User: The target is an acyl dehydratase from Chloroflexota: MGKIPEKLKPIEHVITQERLIKYAEASGDYNPLHLDEEFARNTPYGKTIAHGMLILAFISSLMTSAFGNTWLRTGKLKARFRAPVFPGDVVKVNAQLKSSNDEEVVYQVIVINQNESQVITGDAKLKLDSQGLEDYV

The starting nanobody, numbered sequentially along its chain: EVQLVESGGGLVQPGGSLRLSCAASGFLFEYSYMSWVRQAPGKGLEWVATINYGGQITDYVDSVKGRFTISRDNAKKSLYLQMNSLRAEDTAVYYCAKVDYGNPPRDYRGQGTLVTVSS

This is the structural model for those sequences.
Amino acid sequence: MGKIPEKLKPIEHVITQERLIKYAEASGDYNPLHLDEEFARNTPYGKTIAHGMLILAFISSLMTSAFGNTWLRTGKLKARFRAPVFPGDVVKVNAQLKSSNDEEVVYQVIVINQNESQVITGDAKLKLDSQGLEDYV
Amino acid sequence: EVQLVESGGGLVQPGGSLRLSCAASGFLFEYSYMSWVRQAPGKGLEWVATINYGGQITDYVDSVKGRFTISRDNAKKSLYLQMNSLRAEDTAVYYCAKVDYGNPPRDYRGQGTLVTVSS
Repeated sequence: MGKIPEKLKPIEHVITQERLIKYAEASGDYNPLHLDEEFARNTPYGKTIAHGMLILAFISSLMTSAFGNTWLRTGKLKARFRAPVFPGDVVKVNAQLKSSNDEEVVYQVIVINQNESQVITGDAKLKLDSQGLEDYV
Repeated sequence: EVQLVESGGGLVQPGGSLRLSCAASGFLFEYSYMSWVRQAPGKGLEWVATINYGGQITDYVDSVKGRFTISRDNAKKSLYLQMNSLRAEDTAVYYCAKVDYGNPPRDYRGQGTLVTVSS
């Protein structure tokens, strides 16, 4: 049985307006708050902001990289948005082991921006069986 | 209940200064991004400035950069806008706004405070 990592390898993403346009096309979410700078200028945000689901997807990508099918099959994410993400921001996804036993593993996940401000905080949980950990070494 | 009460507006000559205040209650102020927005007579809403929850990161619309400073005091649950070198085009009702990430996004702002810049 392989050792459960204390800390997962962080992943960084550069957030650009072009990336938001591509995400809108892929997801079907064309809300002008993400795409239309004139519209966004007339809101308290002042600028376009990234889709929240795009930033959540980066957490899922980190967990998939570390745990593969175990995450895909059993993973649960509980997350809270703390701050908007603007074009030009760089976000870094971090995961630290919070608890583990023979049946489940919980990671504390934190997404921070280039100024070390929290963007998303939460817990990522996955379930293990007697064979689960051997699959992702 | 979210409450935001702006104050500090008034009549001032071009080149003058004013400091706006916003008293916040009914939410976790210290965990919220806050903005100032304004509405000039006969115009739509315009974003002015935003500050993160710790106060160390600020952003401004280009027309006020170098003249306006947003700040906050989390212990007093208060948001501030220092306005220097005021111009006639700064005449507007100024609103304190809570930046909300809810779905759908909500516009939490107070009643506003009028700033008139005139000779």

Nothing here comes from an assay; all structures and binding effects are a model's predictions. What do the nanobody swaps D59R and Y101A do together?

Reply: The mutant is predicted to bind more weakly. In the parent, D59 in CDR2 forms a salt bridge with target K47, and Y101 in CDR3 lies against target F81, A83 and P84. Arginine may repel the lysine, and alanine gives up the ring, but the mutant cannot be placed reliably and neither swap can be singled out. The starting design remains the parent.

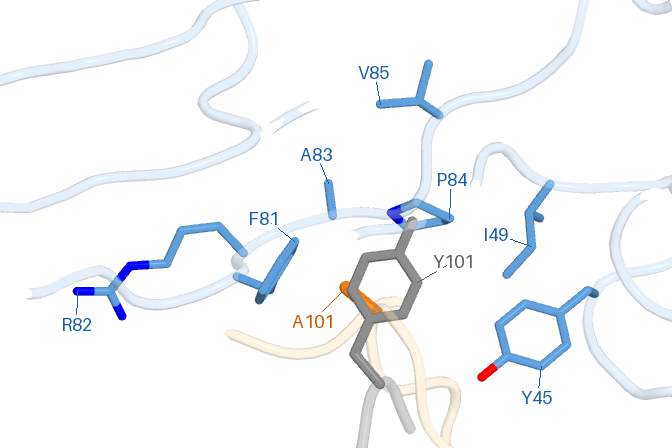
Y101A overlaid on the parent's pose near target F81, A83 and P84, with the old side chain gray, the new one orange and target residues blue. Dashes in these pictures mark polar contacts in a single prediction; the text follows the consensus of the predictions, so the two can differ.

User: What about Y101S with D107Y?

Reply: The modelled interface improves, and both CDR3 swaps carry forward. S101 gives up the tyrosine's contact with target F81, but still touches P84 and hydrogen-bonds to the backbone of A83. Where D107 only grazes target P44, Y107 rests on both P44 and Y45. Either swap, or both, could account for the gain.

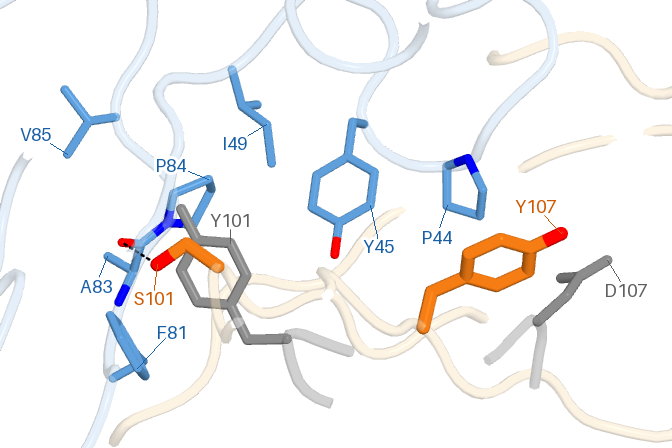
Y101S and D107Y beside target P44, Y45, A83 and P84.

User: And Y33K, in CDR1?

Reply: Predicted affinity decreases sharply, so the parent keeps Y33. Its ring covers A83 and P84 in a target loop, whereas the lysine mutant has no dependable binding position. A flexible, charged side chain is probably a poor match for that small nonpolar patch.

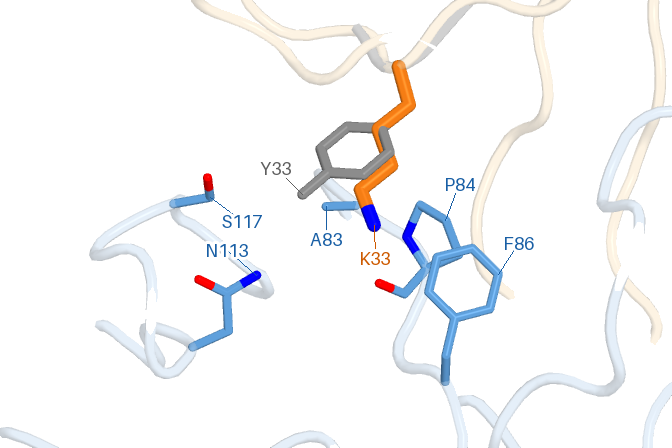
Y33K superimposed on the parent's pose, near target A83 and P84.

User: How does S35N with D59S fare?

Reply: The pair is predicted to destabilize the complex severely and is dropped. The parent's S35, in CDR1, sits against target P44 and hydrogen-bonds to its backbone. The mutant docks differently: N35 meets target Y30, and S59 finds no lasting partner to replace the salt bridge to target K47. Either loss could contribute.

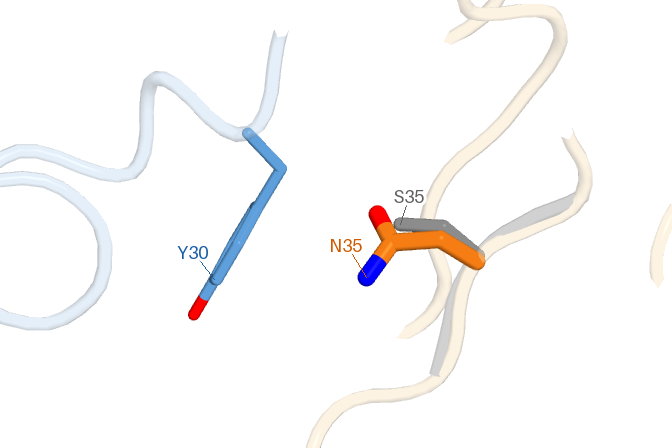
S35N near target Y30, with the parent overlaid on the mutant's pose.

User: What happens with Y107W?

Reply: Predicted affinity increases, making this mutant the parent. Tryptophan touches the same target residues as tyrosine, P44 and Y45, and its broader ring may cover them more fully. Elsewhere, nanobody Y53 gains a hydrogen bond to the backbone of target R82, while S101 and N103 pick up contacts with target A83 and F81, respectively. Nanobody P105 loses touch with target H34.

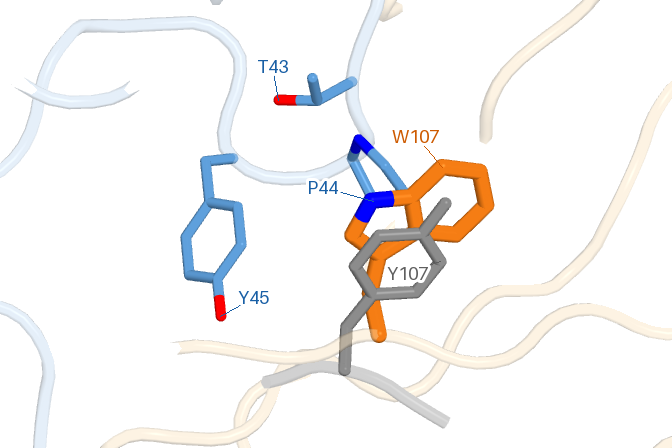
Y107W beside target T43, P44 and Y45.

User: And P105F, also in CDR3?

Reply: The modelled interface deteriorates badly. P105 nestles against target L33, Y45 and I49, whereas F105 reaches N31 and L33. Nanobody D100 also loses its backbone hydrogen bond to target Y45, and S101 loses both its bond and its packing with target A83. That suggests the compact, rigid proline helps shape the loop, and the parent retains it.

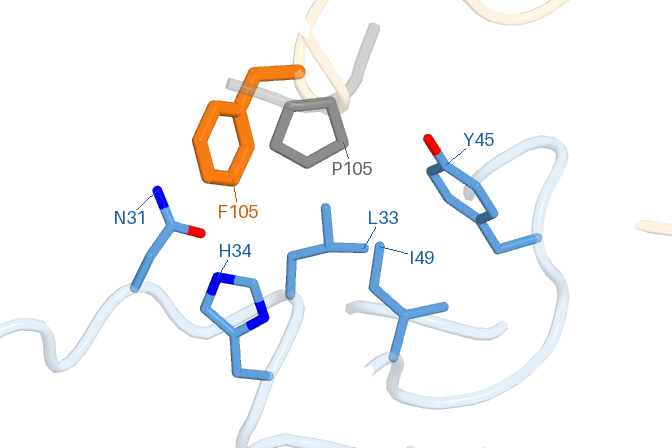
P105F among target N31, L33, Y45 and I49.

User: What does Y53L do in CDR2?

Reply: Predicted affinity is essentially unchanged, and the parent stands. Y53 leans on target R82 and hydrogen-bonds to the backbone of R82 and A83, while leucine merely brushes R82. Those tyrosine contacts apparently add little overall.

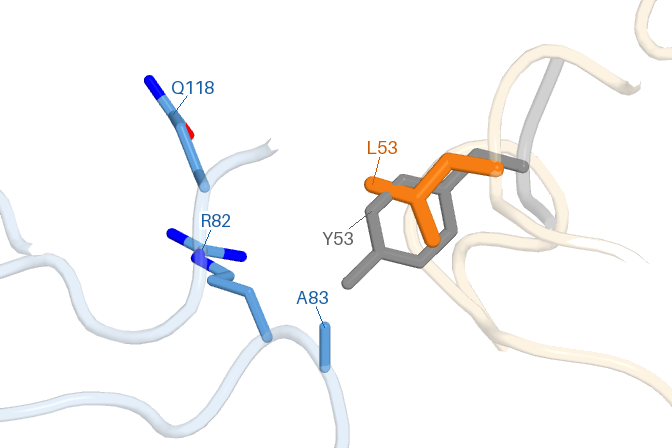
Y53L near target R82, A83 and Q118.

User: How about W107R?

Reply: This mutant is predicted to bind far more weakly, so W107 stays. The swap removes the ring lying on target P44 and Y45, and no trustworthy arrangement of the complex emerges. Arginine is also large, but proline and tyrosine rings probably suit a flat aromatic face better than a charged group.

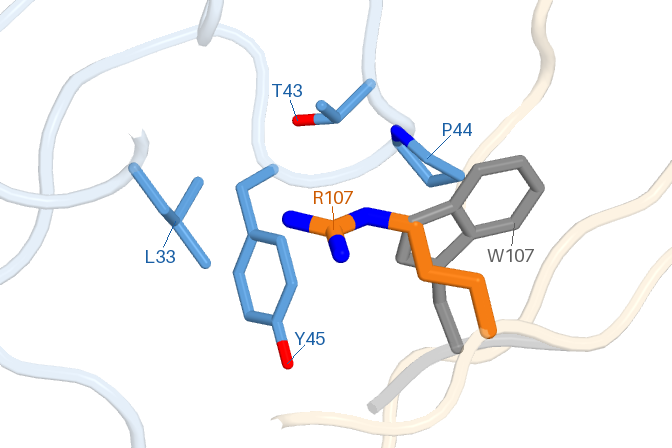
W107R placed on the parent's pose, near target P44 and Y45.

User: What comes of V99I, in CDR3?

Reply: The swap is predicted to stabilize the complex and joins the parent. Like valine, isoleucine contacts target P44 and Y45, and nanobody P105 now regains target H34. The extra carbon plausibly fills a little spare room while keeping the side chain branched and nonpolar.

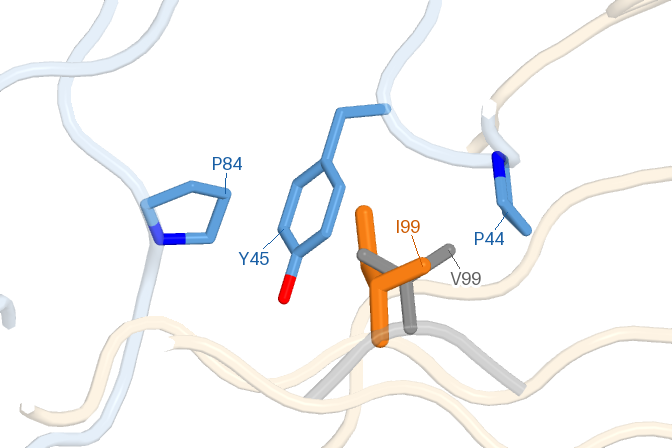
V99I beside target P44, Y45 and P84.

User: And S35I?

Reply: There is a large decrease in predicted affinity, and S35 is kept. Isoleucine has no hydroxyl to reproduce serine's hydrogen bond to the backbone of target P44, and its bulk may crowd that site. This is only an inference, because the mutant's placement is uncertain.

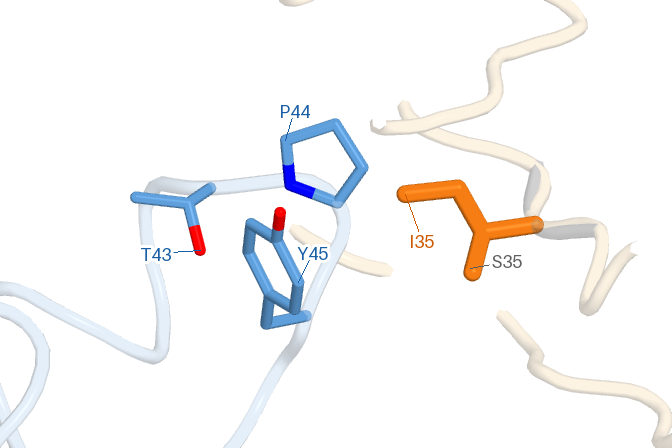
S35I overlaid on the parent's pose, near target T43, P44 and Y45.

User: What about A97Y, at the base of CDR3?

Reply: The modelled interface deteriorates greatly, so alanine remains. Both side chains touch target P44, but with tyrosine, nanobody S35, S101 and P105 lose their packing against target P44, A83 and H34, respectively. Nanobody Y33 gains contacts with target F86 and S117 and a hydrogen bond to N113. The large ring seems to shift the nanobody, at a cost those new contacts do not repay.

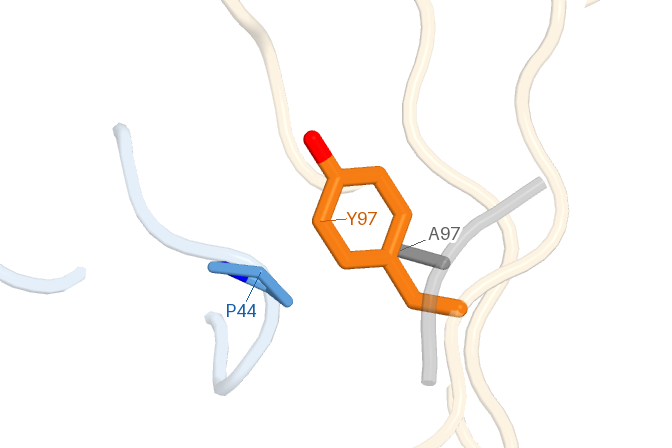
A97Y next to target P44.

User: How does S101F compare with the parent?

Reply: It is predicted to bind about as tightly, and S101 stays. Phenylalanine forfeits the hydrogen bond to the backbone of target A83, keeps the contacts with A83 and P84, and adds Y45. Extra nonpolar contact may offset the missing bond.

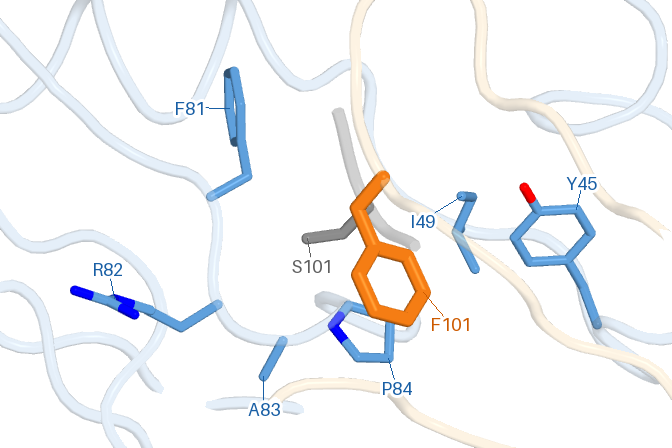
S101F beside target Y45, A83 and P84.

User: What does Y31E do in CDR1?

Reply: The mutant is predicted to bind more tightly and becomes the parent. Y31 hardly reaches target R82, whereas E31 forms salt bridges with both R80, on a target strand, and R82, in the adjoining loop. Pairing a negative charge with these positive side chains likely makes a marginal position useful.

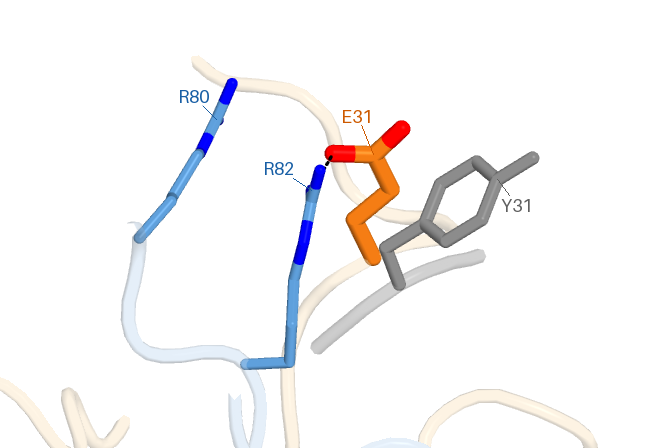
Y31E with target R80 and R82.

User: And Y53G?

Reply: The modelled interface holds about level, and the parent is unchanged. In this parent, Y53 touches target S117 and hydrogen-bonds to the backbone of Q118, while glycine makes no persistent contact. As with leucine, the result suggests this ring is dispensable.

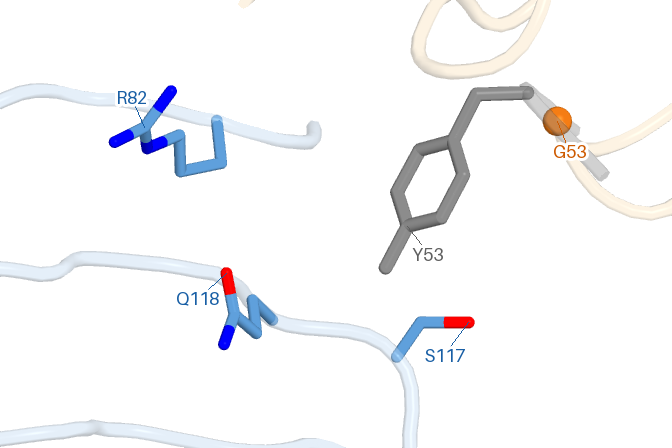
Y53G near target R82, S117 and Q118.

User: What about Y33H together with Y53F?

Reply: Predicted affinity decreases, and neither swap is adopted. H33 still meets target A83 and P84, and F53 keeps target S117 but loses the hydrogen bond to Q118. Since position 53 tolerates leucine and glycine, the smaller, more polar ring at 33 is the likelier cause, though no mutant isolates it.

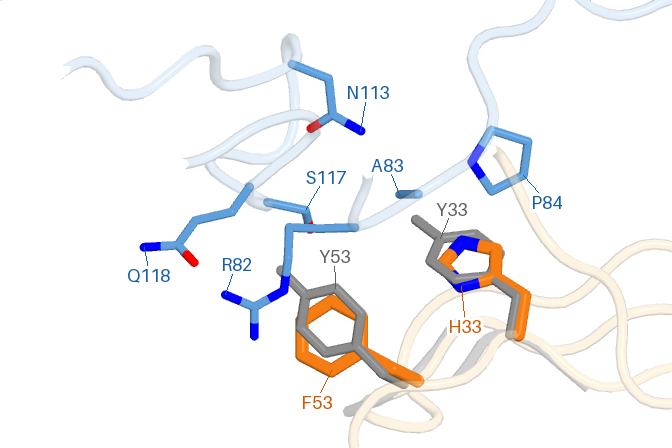
Y33H and Y53F near target A83, P84, S117 and Q118.

User: Which design ranks best overall?

Reply: The one carrying Y31E, V99I, Y101S and D107W, the last by way of tyrosine. It is predicted to bind far more tightly than the start, with a confidently modelled interface.

Its sequence: EVQLVESGGGLVQPGGSLRLSCAASGFLFEESYMSWVRQAPGKGLEWVATINYGGQITDYVDSVKGRFTISRDNAKKSLYLQMNSLRAEDTAVYYCAKIDSGNPPRWYRGQGTLVTVSS

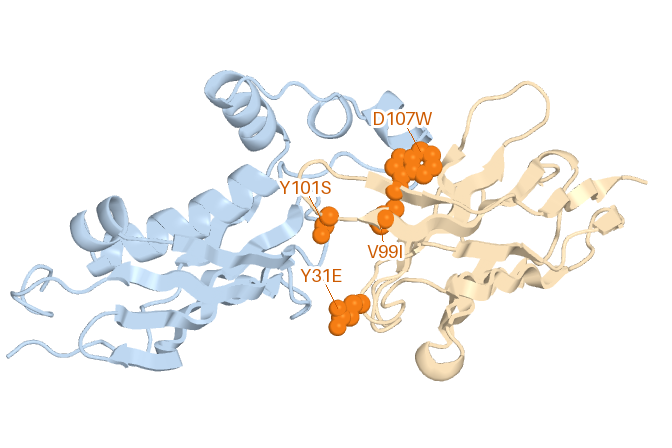
The whole final complex, with the target pale blue, the nanobody pale orange and side chains that differ from the start as orange spheres.

User: So what does this target want from a binder?

Reply: The predictions favor snug, largely nonpolar packing around the target's P44 and Y45. Nanobody I99 and W107 cover both, framework V37 and W47 flank P44, and the backbones of D100 and R106 hydrogen-bond to Y45. Close by, compact side chains are preferred: a hydrogen-bonding serine at 35, alanine at 97 and proline at 105.

Over the target's A83 and P84, they favor tyrosine at nanobody position 33, with serine or phenylalanine serving about equally at 101. An acidic side chain at 31 suits target R80 and R82. Nanobody D59 pairs with target K47, though its separate value is unresolved, and position 53 is permissive.

The swaps to avoid, by these predictions, put positive charge at 33 or 107, or extra bulk at 35, 97 or 105.